# Tuning a minibinder against a plant cupin, mutation by mutation

The target was a (S)-ureidoglycine aminohydrolase cupin domain-containing protein from Magnoliopsida.

Target sequence: MASSSSSNPEDMSTDPSNLTILVERDPPESRLAELGIKSWPKWGCPPGKFPLKFEAKQTSYLLKGKVKAYIKESSECVEFGARDLVTIPKGLSCTWDVSIAVDKHYKFDPS

Starting binder sequence: EDYEEFYINLEGGATLIVTKKKLKELYKILKKLLREEGVYSTKKEDLIKLVEKREKKEKDKSPYWIIKNLLNSGDFKEVIKIAKQ

Co-folded model of the target and the binder:
């Protein structure tokens, strides 16, 4: 799958200390149904800049929004928005620069 | 000291990072709101409703959204204490 966030995906994939956000753009409805997206809880936030830490892996499907996520201790910026399926690994710290209010389904995965 | 970090659990499971400096700014905003609305209640639910009402009216919603989440986190008394310093 294409990565929209990394300039050096091979380097990032071989170093577990280089966490990143994975984005699947506009997945087909069959994929969303298989995941059970509609049964996941909802969450949202307004535009703004929010420093965040993810204590567990989170998978999110955005209904609305536009986010530039700046990963702590990285030069990379990951962008995502409406109809994107976003996976954020456990332990990732980032700042969300939200330009369009977020409305999403999400699921934490304790593993 | 002003860069001391506080961790606020959000609905949705992420943790919001807020500095002491930011808490002081947020407290000034909350104090101004309470004064403007003539609110004397210390009940968490009443304060959240007031902040949510203002959030809907403001163009810059993020300070009110953060205050709401601080109130919901149960750290409200700690936030007020720190902000008054």
């Amino acid at each position: 799958m294409a990565s929209s966030s990394s300039s050096n995906p091979e380097d990032m994939s071989t170093d577990p200390s280089n966490l990143t956000i994975l984005v699947e753009r506009d997945p087909p409805e069959s994929r969303l149904a298989e995941l059970g997206i509609k049964s996941w809880p909802k969450w949202g936030c307004p535009p703004g800049k929010f420093p965040l830490k993810f204590e567990a892996k989170q998978t999110s499907y955005l209904l609305k929004g536009k986010v530039k996520a700046y990963i702590k201790e990285s030069s990379e910026c990951v962008e995502f928005g409406a109809r994107d399926l976003v996976t954020i690994p456990k332990g990732l710290s980032c700042t969300w620069d939200v330009s369009i209010a977020v409305d999403k389904h999400y699921k934490f995965d304790p593993s | 000291e002003d860069y001391e970090e506080f961790y606020i659990n959000l609905e949705g499971g992420a943790t919001l990072i807020v500095t002491k400096k930011k808490l002081k700014e947020l407290y000034k905003i909350l104090k101004k709101l309470l004064r403007e609305e003539g609110v004397y209640s210390t009940k968490k639910e009443d304060l959240i409703k007031l902040v949510e009402k203002r959030e809907k009216k403001e163009k810059d919603k993020s300070p009110y959204w953060i205050i709401k989440n601080l109130l919901n986190s149960g750290d409200f008394k700690e936030v007020i204490k720190i902000a008054k310093q």

All the structures and outcomes here came from computational prediction, and none was measured in an experiment.

## E4R/S73A

Neither the binder's E4, in a loop, nor its S73, in helix 3, made steady contact with the target. When E4R/S73A was introduced, predicted binding improved, and this variant became the parent, the base for further mutations.

The new residues also stayed off the target, though binder E11 gained a backbone hydrogen bond to target Y106, and binder T15 settled against target K53. Any benefit was presumably indirect.

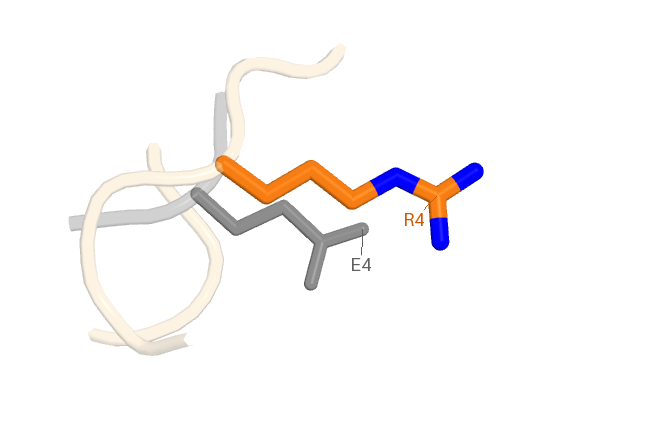
E4R, with no target residue near enough to draw; close-ups show old side chains in gray, new ones in orange and target residues in blue. These views use one predicted model apiece and draw its polar contacts as dashes; the text goes by what most predictions agree on, which may be fewer bonds.

## W65F/I66L

In binder helix 3, W65 lay against target W43, C45, P46 and F50, while I66 touched F50. With W65F/I66L, the binder's predicted hold loosened.

L66 still met F50, but F65 no longer reached W43, and binder T15 and L16 lost packing against target K53 and P51. Tryptophan's larger ring may span this patch better, although neither mutation was tested alone.

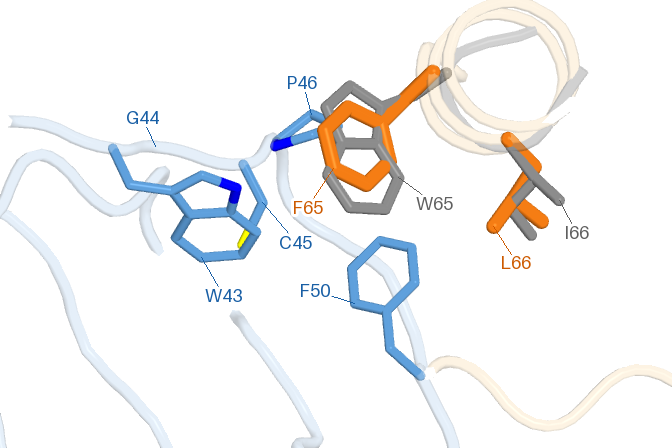
W65F/I66L beside target W43, C45, P46 and F50.

## T15E

Binder T15, in strand 2, rested against target K53 and shared a backbone hydrogen bond with it. Per the model, T15E probably left recognition intact, and the parent was kept.

E15 preserved the backbone bond but leaned on the like-charged target E55, while binder Y7 picked up contact with K53. Strand pairing uses main-chain atoms, which may explain the tolerance.

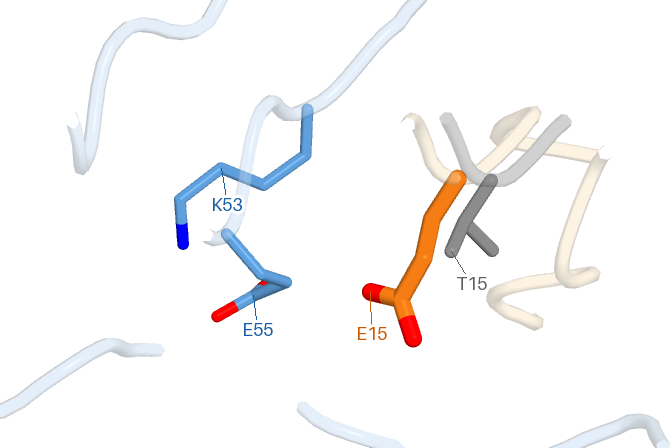
T15E with target K53 and E55.

## E5Q/S62D

Binder E5, in strand 1, had no lasting target contact, while S62, in helix 3, touched target F50. Against the parent, E5Q/S62D lost on predicted affinity.

Q5 remained free of the target, D62 met both G48 and F50, and binder T15 lost its packing on K53. A carboxylate may be costly to shield from water beside an aromatic ring, but E5Q could also have contributed.

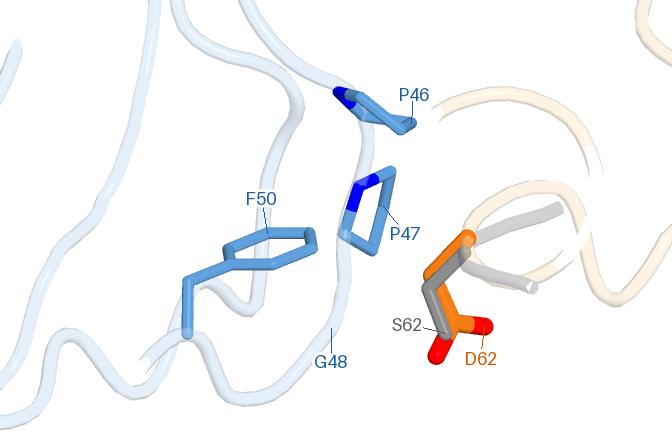
S62D near target P46, P47, G48 and F50.

## A14T

Binder A14, in strand 2, sat against target F54. The A14T variant was predicted to bind more avidly than the parent, and replaced it.

T14 touched both L52 and F54 and hydrogen-bonded to Q58. Threonine suits strands, and its methyl and hydroxyl groups plausibly matched this partly greasy, partly polar spot. Nearby, binder G13 gained backbone bonds to target E55 and A56, and binder E11 nestled against W43, though the E11 bond to Y106 and T15 packing on K53 disappeared.

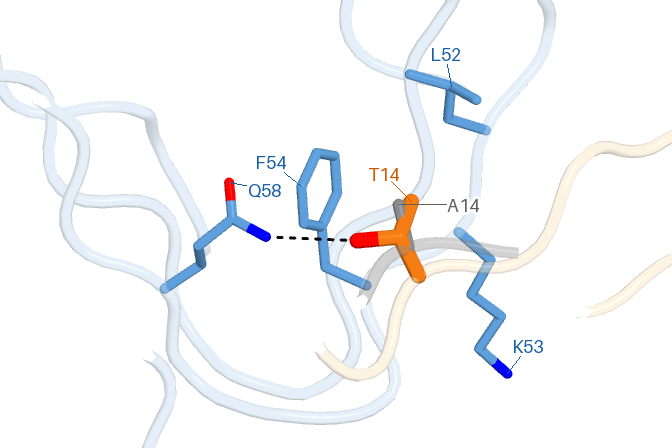
A14T among target L52, K53, F54 and Q58.

## E11Y/I17E/K61R/S62L

On the binder's strands, E11 touched target W43, and I17 paired with the P51 backbone while contacting P51 and L52. In helix 3, K61 met target P46 and S62 met F50. According to the prediction, this variant bound worse than the parent.

Y11 reached W43, Q58, K104 and Y106, hydrogen-bonding to Q58 and K104, while R61 and L62 kept their partners. However, E17 lost L52, binder I66 left F50, and backbone bonds from binder G12 to Q58 and G13 to A56 vanished. These losses may have outweighed the tyrosine's additions.

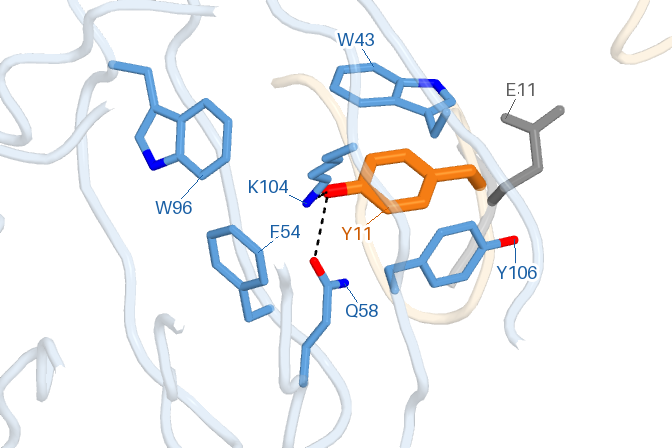
E11Y with target W43, F54, Q58, K104 and Y106.

## L10V/T15Q/I17V/I66F

Binder L10, in strand 1, grazed target W43 and L52. T15 paired with K53, I17 contacted P51 and L52, and I66 touched F50. When these mutations entered the parent, predicted binding declined.

V10 brushed only W43, Q15 added contact with target E55, and V17 and F66 kept their partners. Binder G13 lost its bond to A56, and L16 slipped off P51. The smaller valines may have filled the interface less well, but no single cause was isolated.

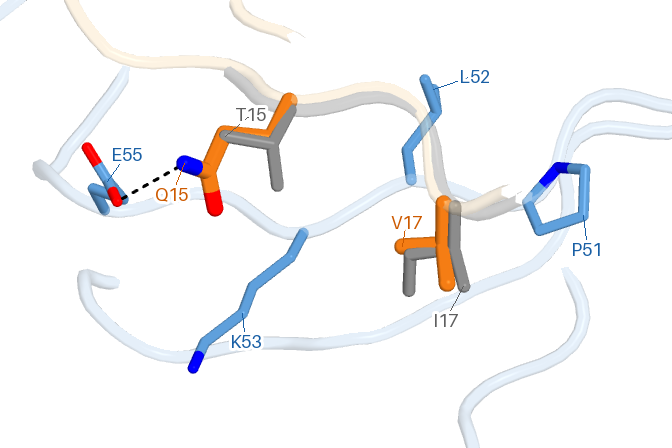
I17V and T15Q alongside target P51, L52, K53 and E55.

## T15I/F76Y/V79I/I82K

Binder T15 held its backbone bond to target K53, while F76, V79 and I82, in helix 4, had no steady target contacts. With these mutations, the predicted hold tightened, giving a new parent.

I15 kept the bond and leaned against target E55, while binder G13 lost its bond to A56. The helix 4 residues stayed away from the target, so the contacts offered no clear explanation.

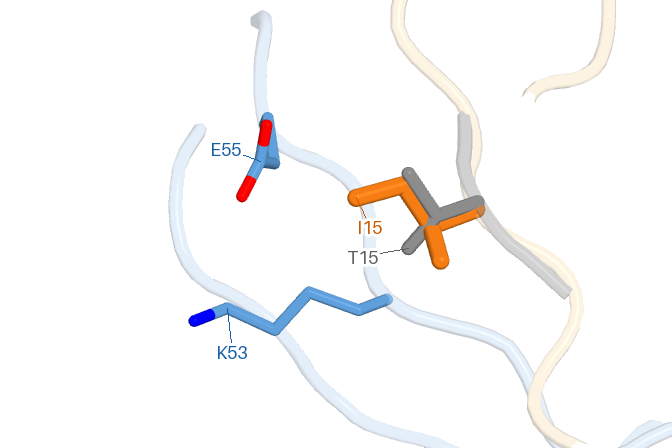
T15I next to target K53 and E55.

## I15T

Binder I15 paired with target K53 and touched target E55. Per the model, restoring threonine probably made no difference to recognition, so I15 stayed.

T15 gave up the E55 contact, and binder G13 regained its bond to A56. The tie suggested that the preceding gain owed more to the helix 4 mutations, perhaps through the binder's own fold.

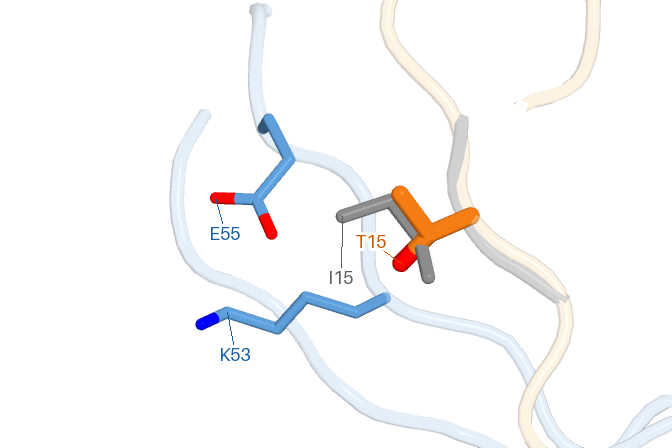
I15T next to target K53 and E55.

## G13K

G13, in the loop between the binder's strands, shared a backbone bond with target E55. Against the parent, G13K lost on computed affinity.

K13 retained that bond and reached A56 and F108, but neighboring G12 lost its bond to target Q58. Glycine permits backbone angles that other residues resist, so lysine may have strained the turn.

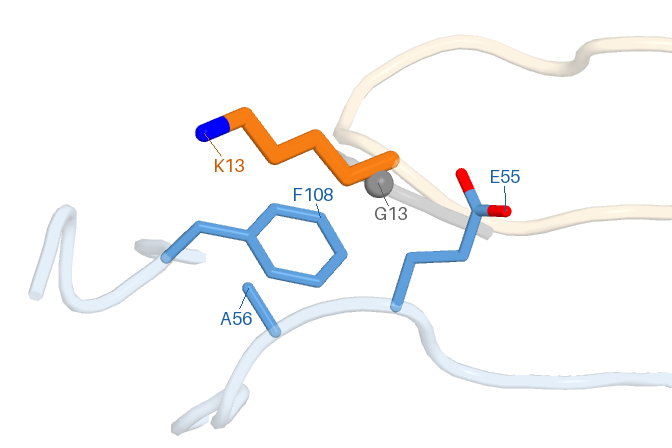
G13K with target E55, A56 and F108.

## K61P

Binder K61, in helix 3, rested on target P46. The K61P variant was predicted to bind about as well as the parent and was not carried forward.

P61 touched the same residue, suggesting that this contact needed some hydrocarbon surface more than a positive charge.

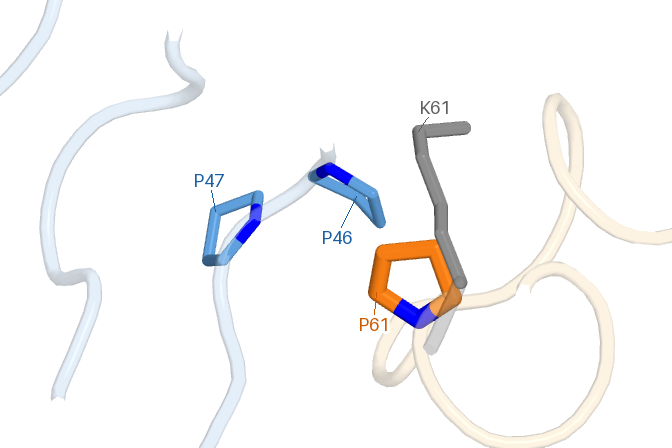
K61P beside target P46 and P47.

## G74P

Binder G74 lay in a loop without steady target contact. According to the prediction, G74P bound no differently from the parent, which was retained.

P74 also stayed off the interface, where a stiffer backbone apparently mattered little.

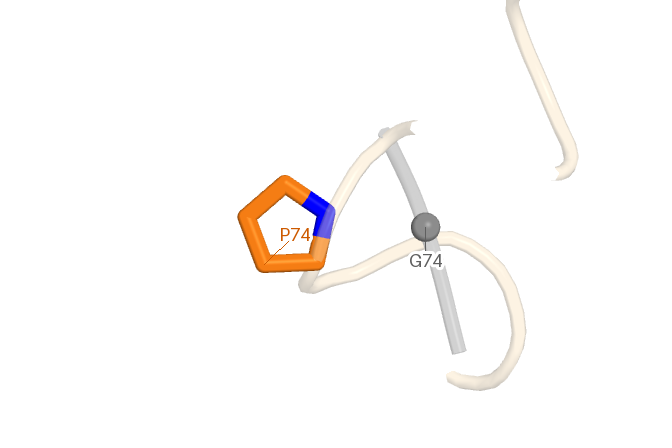
G74P, with no target residue near enough to draw.

## I15T/E55M

Binder I15 contacted target K53 and E55, while the binder's own E55, in helix 2, skimmed target P46. When I15T/E55M was introduced, predicted binding held steady, and the parent stayed.

T15 again dropped the contact with target E55 as binder G13 recovered its bond to A56. M55 made no steady contact, so the glancing touch on P46 seemed dispensable.

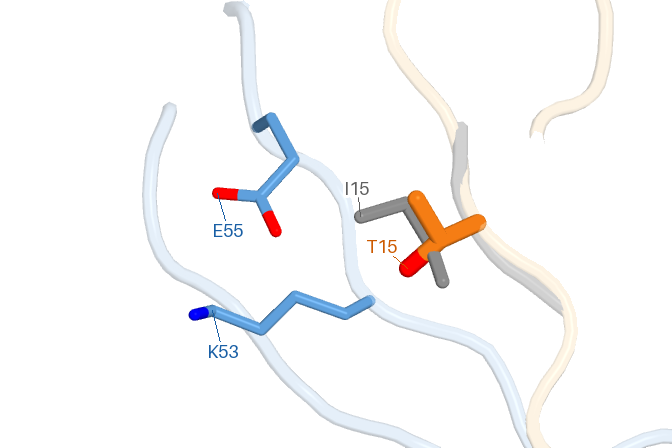
I15T near target K53 and E55.

## G12L/L16F/E55V/W65N

Binder G12 bonded through its backbone to target Q58, and L16, in strand 2, lay against F50 and L52. Binder E55 grazed P46, and W65 covered W43, C45, P46 and F50. With these mutations, the predicted hold loosened dramatically.

The binder could not be placed reliably, leaving its new contacts unknown. Losing both a turn glycine and a broad aromatic surface was a plausible cause, as was crowding by F16.

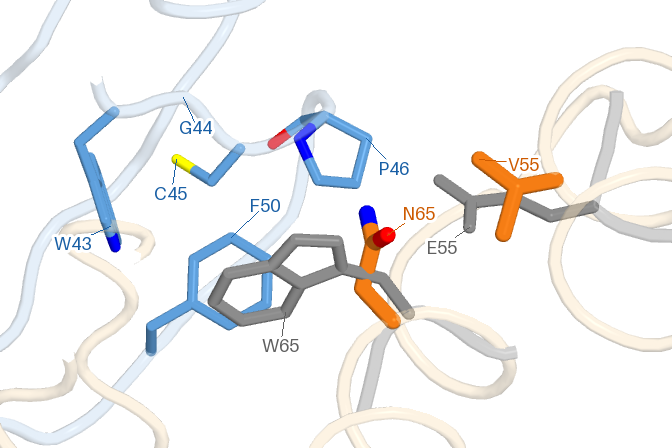
W65N and E55V laid onto the parent's pose, near target W43, C45, P46 and F50.

## K22E

Binder K22, in helix 1, had no persistent target contact. Per the model, K22E probably left recognition unchanged, and it was not adopted.

E22 made no steady contact either, so the charge reversal was presumably too remote to matter.

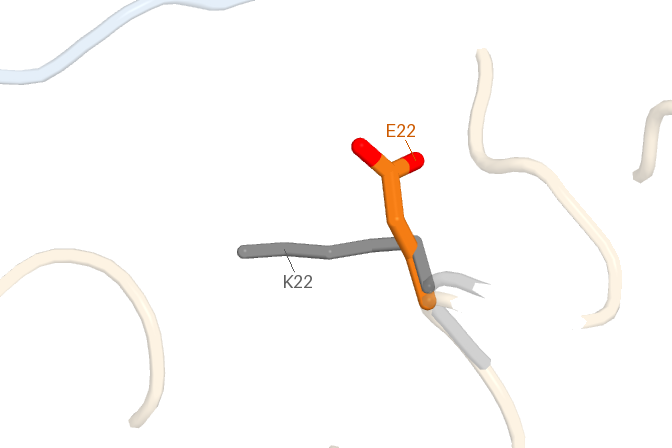
K22E, with no target residue near enough to draw.

## G12S/I17Y/E55D/W65Y

Binder G12 and I17 made backbone bonds to target Q58 and P51, respectively. Binder E55 brushed P46, and W65 spanned the patch from W43 to F50. Against the parent, this variant lost heavily on predicted affinity.

Again, no trustworthy binding arrangement emerged. Both such variants had replaced G12 and W65, hinting that those residues mattered, though the accompanying mutations prevented firm attribution.

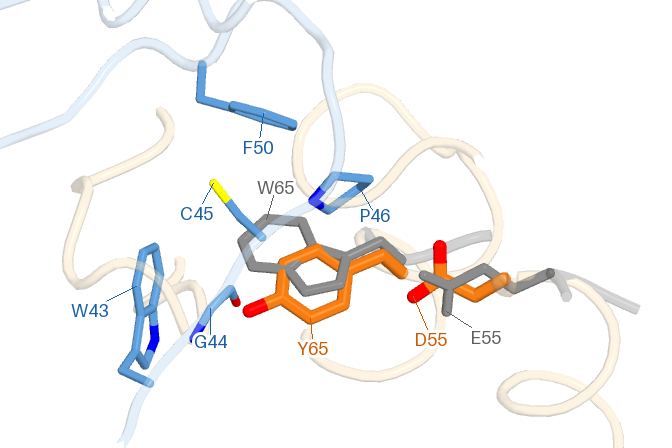
W65Y and E55D laid onto the parent's pose, near target W43, C45, P46 and F50.

## T19I/N72K

Binder T19, in strand 2, and N72, in helix 3, both lacked steady target contacts. The T19I/N72K variant was predicted to bind far less avidly than the parent.

Neither new residue engaged the target, so the contacts did not explain the drop. The binder's own fold may have been disturbed.

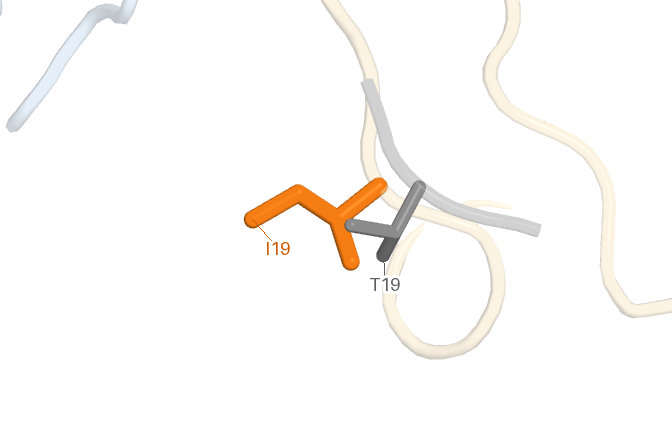
T19I, with no target residue near enough to draw.

## What this target wants from a binder

The best design carried E4R/A14T/T15I/S73A/F76Y/V79I/I82K. It was predicted to bind far better than the starting binder, with a confidently modelled interface.

Final binder sequence: EDYREFYINLEGGTILIVTKKKLKELYKILKKLLREEGVYSTKKEDLIKLVEKREKKEKDKSPYWIIKNLLNAGDYKEIIKKAKQ

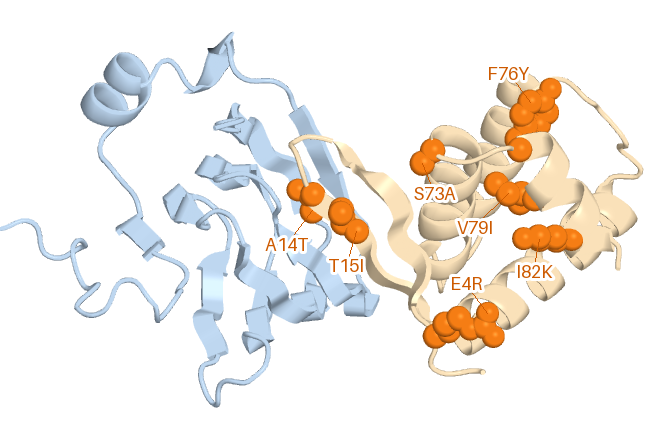
The final complex, with the target in pale blue, the binder in pale orange and side chains that differ from the start as orange spheres.

The predictions favored a binder strand that paired with the target's backbone, through binder positions 13, 15 and 17 to target E55, K53 and P51. Position 15 tolerated varied side chains, whereas T14, the only isolated improvement, offered both packing against target L52 and F54 and a hydrogen bond to Q58. The best design also kept E11 against target W43 and flexible glycines at 12 and 13.

Around target F50, the predictions favored hydrophobic L16 and I66, a small S62, and a broad W65 reaching across to W43, C45 and P46, with I17 on nearby P51. These preferences came from combined mutations and were less certain. Binder position 61 accepted either lysine or proline.

The predictions argued against replacing the turn glycines, shrinking W65, or adding contacts at the expense of backbone hydrogen bonds. They also favored care away from the interface, where mutations accompanied both gains and a large loss.